Scientist: The target is cytochrome c from Actinomycetota, with this sequence: MACGADPDTGAHPGQRLAKDYGCAACHSSNGDVGLGPTWKGLYGSQIPLQDGTTVTVDRDFLVRSIKDPAADVAVDNKLPMPVNNVPDADVQTIVDYIITLK
The first template is a 69-residue minibinder: SVSDLSPDDFHVFEIEKQVFKQSFEQNGLTTEKQVKEYFKTDPEVKRLFLRFLRDFGVKDIRHFLELLQ
Every structure and every outcome we discuss is computed by a structure prediction model; no assay has measured any of it. The first candidate carries I15S, in the binder's helix 1. How does it fare?

Colleague: Computed binding goes down sharply, so the template stays as it is. I15 sits against G22 and A25 of the target, a greasy contact between small surfaces. With S15 the model finds no placement of the binder it trusts, so there are no new contacts to read. Probably the small, polar serine gives up too much hydrophobic contact here.

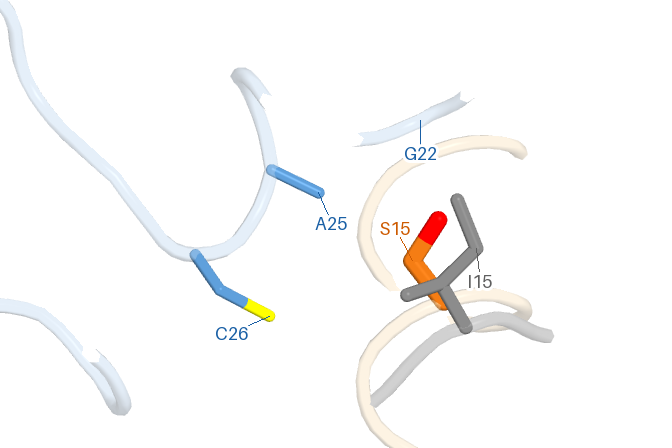
Close-up of I15S, with the old side chain in gray, the new one in orange and target residues G22, A25 and C26 in blue. Throughout, dashed lines are the polar contacts of just the one model drawn; a bond that most other predictions lack is treated as absent in the text.

Scientist: Next is V19F, one helical turn further along helix 1.

Colleague: That candidate is far inferior by the score, and V19 stays. In the template, V19 nestles against L35, L79 and P82 of the target, touching two of its loops at once. F19 again leaves the model without a dependable pose. A likely reason is size: phenylalanine is much bulkier than valine, and the space may not admit it.

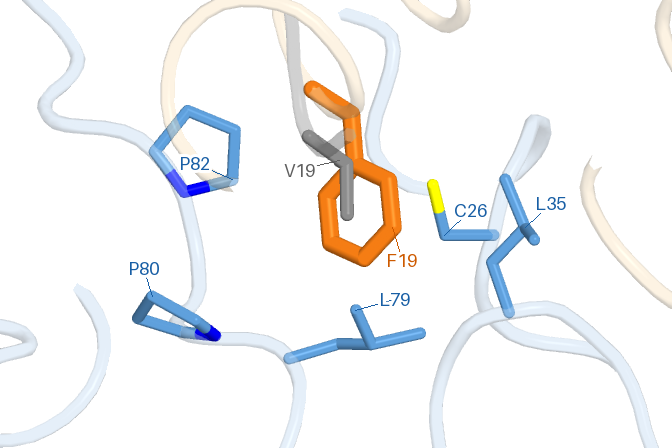
Close-up of V19F, with target residues C26, L35, L79, P80 and P82.

Scientist: What about R51Q, over in helix 3?

Colleague: It is predicted to be harmful, though less drastically than the first two, and it is not carried forward. The R51 side chain hydrogen-bonds to the backbone of the target's V33; Q51 holds no lasting contact with the target. The whole binder also shifts: D8 loses its salt bridge with K19, V12 leaves A25, and I15 trades G22 for D20. Glutamine is shorter than arginine and uncharged, which may be why it fails to keep the anchor.

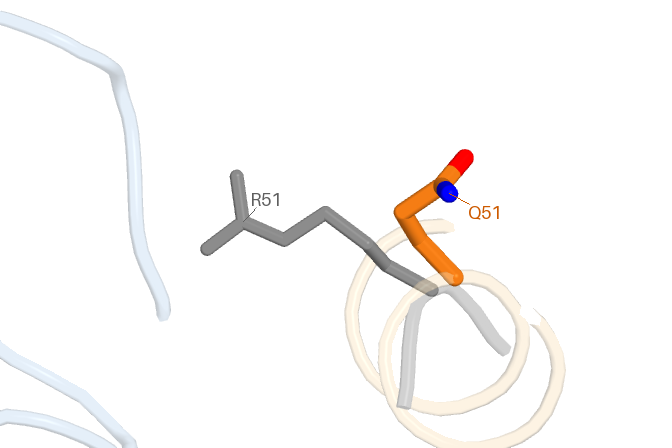
Close-up of R51Q, with the old binder laid onto the new pose and no target residue close enough to be drawn.

Scientist: The same helix offers L48F. Does the larger side chain work there?

Colleague: No, it comes out far behind in the prediction, and L48 remains. That leucine rests on the target's L35. With F48, the model cannot commit to a binding pose. Both side chains are hydrophobic, so the added bulk of the aromatic ring is the likelier problem.

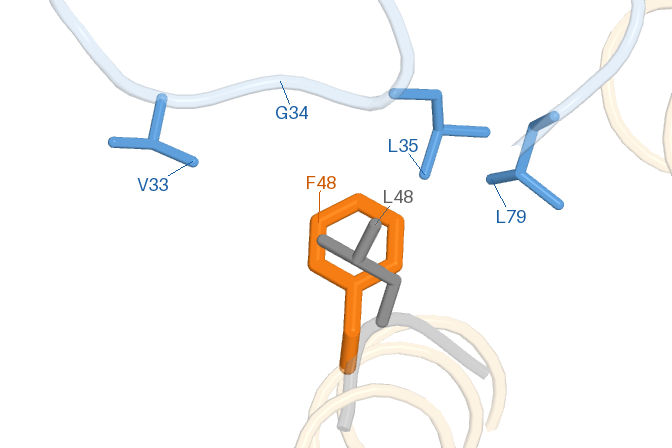
Close-up of L48F, with the variant laid onto the earlier design's pose and target residues V33, G34, L35 and L79.

Scientist: Back to helix 1, near its start: D8L.

Colleague: This one is predicted to bind more weakly, so D8 is kept. D8 forms a salt bridge with the target's K19, while L8 makes no stable contact at all. The hydrogen bond from R51 to the V33 backbone disappears too. A greasy side chain is probably a poor partner for a charged lysine.

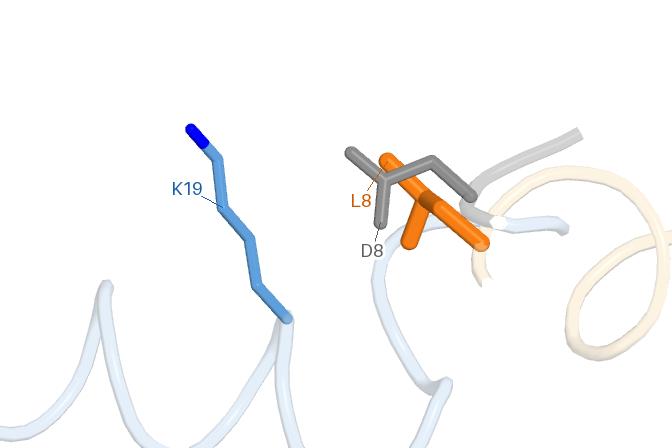
Close-up of D8L, with target residue K19.

Scientist: Then E16Q, a change of charge with almost no change of size.

Colleague: Computed binding goes up, and Q16 enters the template. E16 only lies against the target's L35. Q16 keeps that contact and adds a side-chain hydrogen bond to the backbone of A25. The plausible reading is that a neutral, polar side chain suits this spot, where it can serve a backbone partner and a leucine together.

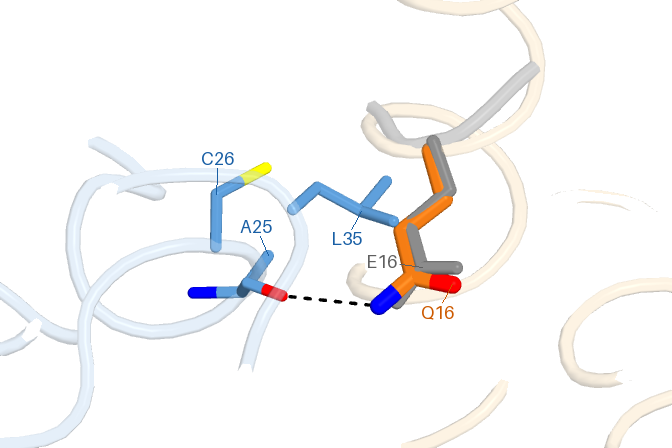
Close-up of E16Q, with target residues A25, C26 and L35.

Scientist: With Q16 in place, the next candidate has H11F, also in helix 1.

Colleague: It is superior by the score, so F11 becomes part of the template. H11 has only marginal contact with K19, D20 and G22 of the target. F11 settles firmly against D20 and G22. The larger hydrophobic surface of phenylalanine may account for the gain, by turning a loose edge into a real contact.

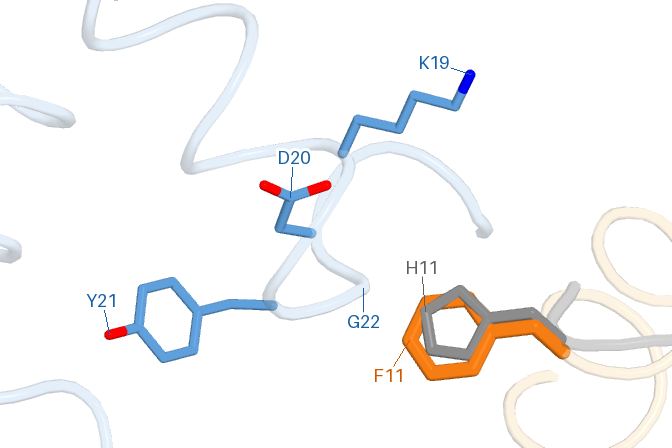
Close-up of H11F, with target residues K19, D20, Y21 and G22.

Scientist: Now Q22Y, facing the proline-containing loop of the target.

Colleague: This mutation is predicted to be harmful, and Q22 stays. Yet the contacts look richer: Q22 touches only P80, whereas Y22 touches P80 and P82, and L48 gains L79. Nothing in that list explains the drop. It is a useful warning that more contacts don't guarantee a better prediction.

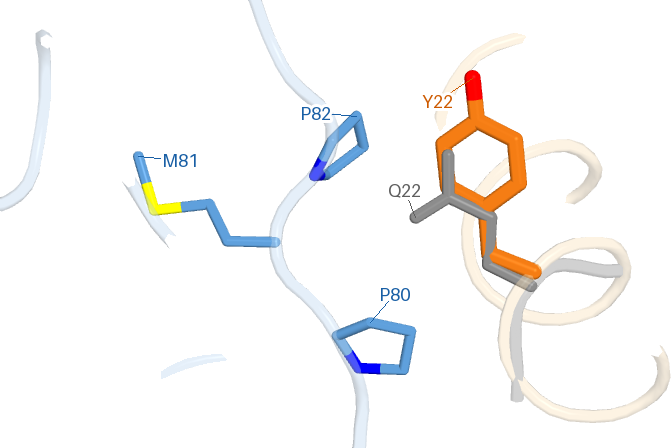
Close-up of Q22Y, with target residues P80, M81 and P82.

Scientist: The same position returns as Q22M, combined with Y38F in helix 2, R62K in helix 4 and L68P in the loop near the C-terminus.

Colleague: Together they come out ahead in the prediction, and all four are carried forward. M22 reaches both P80 and P82, where Q22 reaches P80 alone. The other three positions have no stable target contact before or after. Methionine's flexible, hydrophobic side chain may suit the prolines, but the four mutations arrive together, so none can be credited by itself.

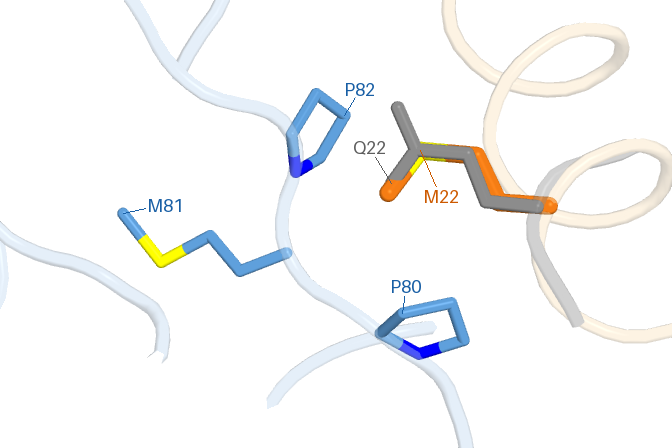
Close-up of Q22M, with target residues P80, M81 and P82.

Scientist: Position 16 again, now as Q16R.

Colleague: The score barely moves: the mutation is predicted to be harmless, and the template keeps Q16. R16 reproduces both contacts, the side-chain hydrogen bond to the A25 backbone and the packing against L35. Arginine is also polar and long enough to do both jobs, which fits the level result.

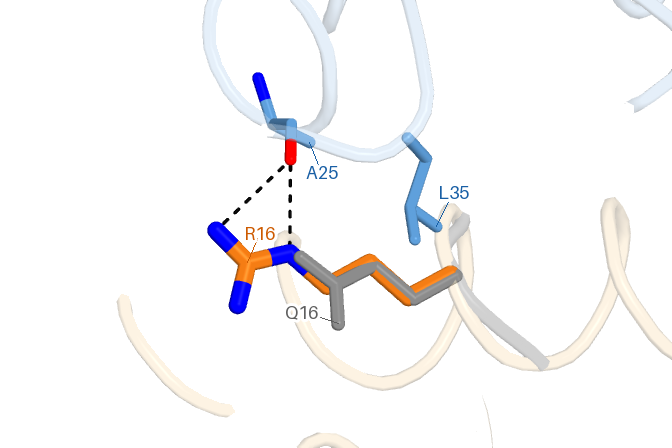
Close-up of Q16R, with target residues A25 and L35.

Scientist: And D8N, which removes the charge that faces K19?

Colleague: Computed binding stays about level, and D8 is retained. The salt bridge with the target's K19 is gone, with N8 only grazing that lysine. So the charge pair doesn't look essential in this template. Asparagine is still polar, unlike the leucine tried earlier, and that may be why it is tolerated, although the template has also changed since then.

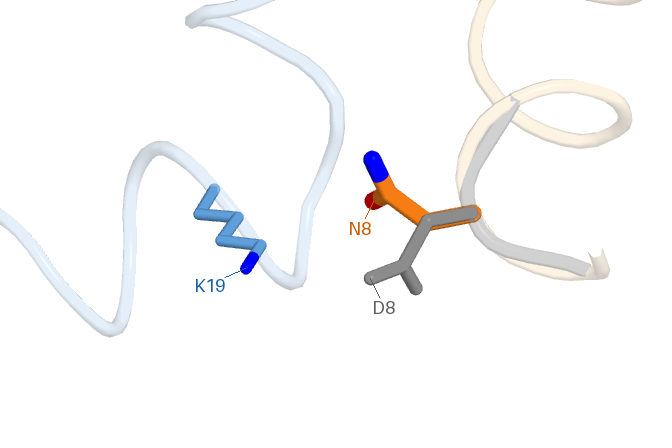
Close-up of D8N, with target residue K19.

Scientist: Next, Q26M, further along helix 1.

Colleague: Neither ahead nor behind to any meaningful degree, so Q26 stays. Both side chains lie against the target's P80. They are similar in length, and this proline contact seems to accept either a polar or a hydrophobic one.

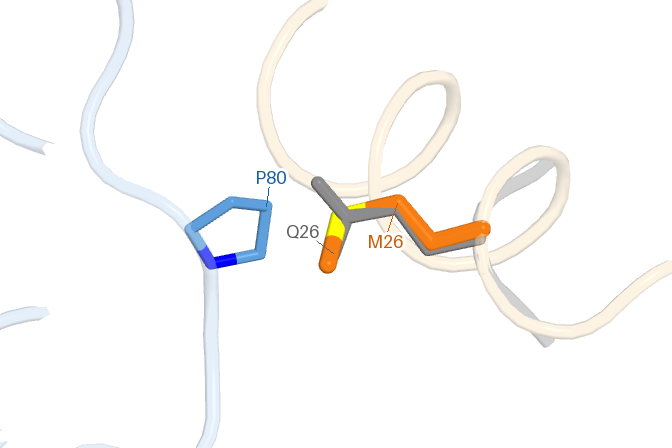
Close-up of Q26M, with target residue P80.

Scientist: Here is a broader candidate: F11R, V12G and F20M in helix 1, plus L48I in helix 3.

Colleague: It is predicted to bind much more weakly, and none of the four is kept. R11 has no steady hold on the target, where F11 covers D20, Y21 and G22. G12 gives up A25 and merely brushes K19. M20 keeps L35 but swaps L79 for A25 and C26. I48 actually touches more than L48 does, adding V33, G34 and K78 to L35. The binder moves, and the D8 salt bridge with K19 is lost. Losing hydrophobic surface at 11 and 12 probably hurts, but the set can't be split into individual effects.

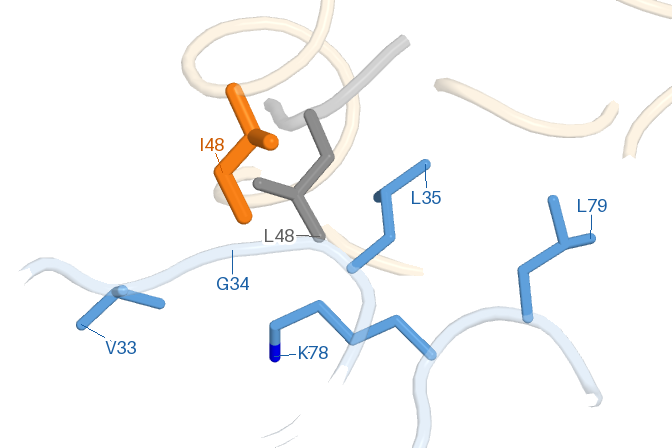
Close-up of L48I, with target residues V33, G34, L35, K78 and L79.

Scientist: V19L is a gentler enlargement than phenylalanine. Does it pass?

Colleague: It does not; the candidate falls far behind in the prediction, and V19 stays. L19 keeps the target's L35 and picks up C26, but loses L79 and P82. Leucine is only slightly larger than valine and just as greasy, so the fit here appears tight, in line with the phenylalanine result.

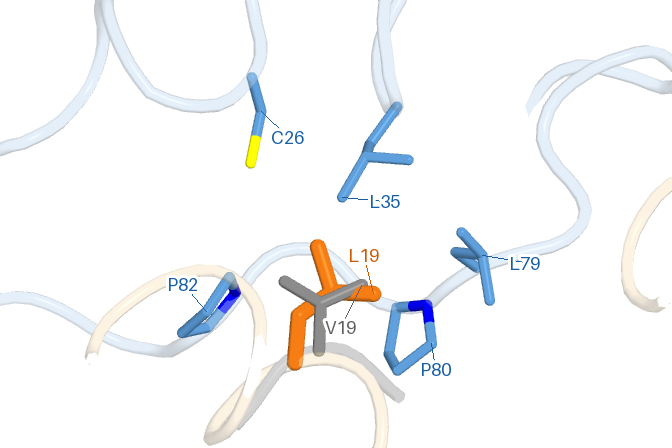
Close-up of V19L, with target residues C26, L35, L79, P80 and P82.

Scientist: Its neighbor, then: Q18M.

Colleague: By the score it is neither superior nor inferior, and Q18 remains. Q18 and M18 both rest on the target's P82. As at position 26, a proline contact seems indifferent to whether a side chain of this length is polar.

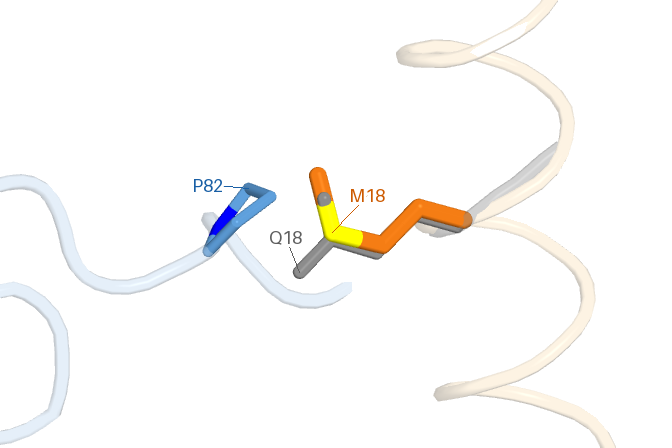
Close-up of Q18M, with target residue P82.

Scientist: The next candidate combines F13L, E14Q, Q16H and M22Q, all in helix 1.

Colleague: Computed binding drops a long way, so the template is unchanged. Positions 13 and 14 have no stable target contact either way. H16 hydrogen-bonds through its side chain to the backbone of K19 instead of A25, and touches G22, A24 and A25 rather than L35. Q22 retains P82 but gives up P80, and F11 loses D20 and Y21. The shorter, ring-shaped histidine may be a poor stand-in for glutamine, but the mutations aren't separated.

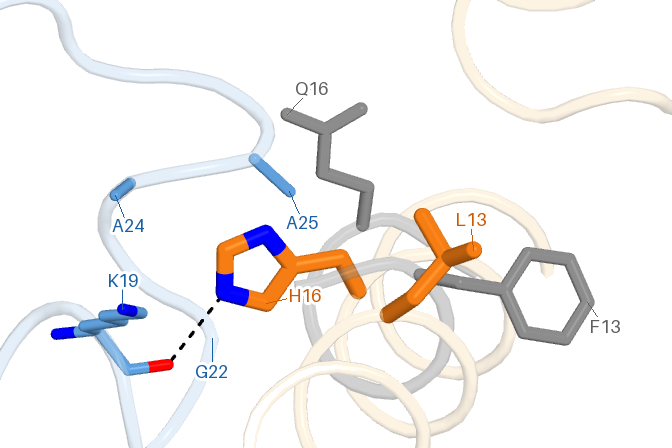
Close-up of Q16H and F13L, with the old binder laid onto the new pose and target residues K19, G22, A24 and A25.

Scientist: Where does that leave us?

Colleague: The best design is the template with E16Q, H11F, Q22M, Y38F, R62K and L68P. It is predicted to bind far more tightly than the starting design, with a confident interface: SVSDLSPDDFFVFEIQKQVFKMSFEQNGLTTEKQVKEFFKTDPEVKRLFLRFLRDFGVKDIKHFLELPQ

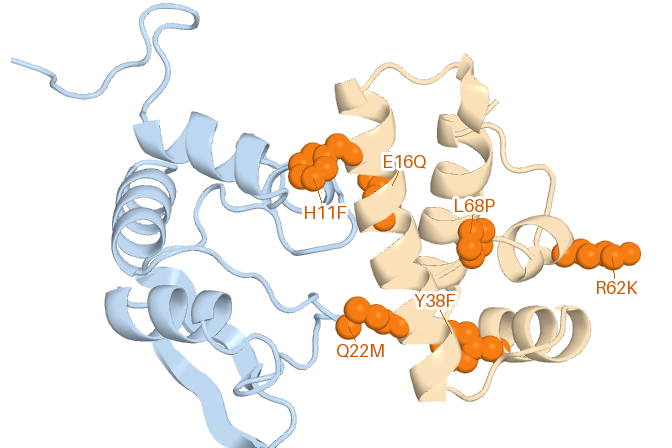
The whole final complex, with the target in pale blue, the binder in pale orange and the side chains that differ from the start as orange spheres.

Scientist: So what does this target want from a binder?

Colleague: The predictions favor a helix 1 with a greasy face. I15 covers G22 and A25, and serine there is costly. V19 fits between L35, L79 and P82, and should stay valine, since both larger side chains fail badly. At 11, phenylalanine improves on histidine against D20 and G22.

Polar side chains matter around that core. Position 16 wants one that reaches the A25 backbone while lying on L35: glutamine or arginine, with histidine doubtful. Position 8, beside K19, accepts aspartate or asparagine but not leucine.

Along P80 and P82, positions 18 and 26 take glutamine or methionine equally. At 22, avoid tyrosine; methionine looks promising, though it was only tested in company.

From helix 3, keep R51 for the V33 backbone and L48 for L35. Phenylalanine at 48 is best avoided, while isoleucine remains unresolved. Above all, count contacts with caution: Q22Y gains some and still loses ground in the prediction.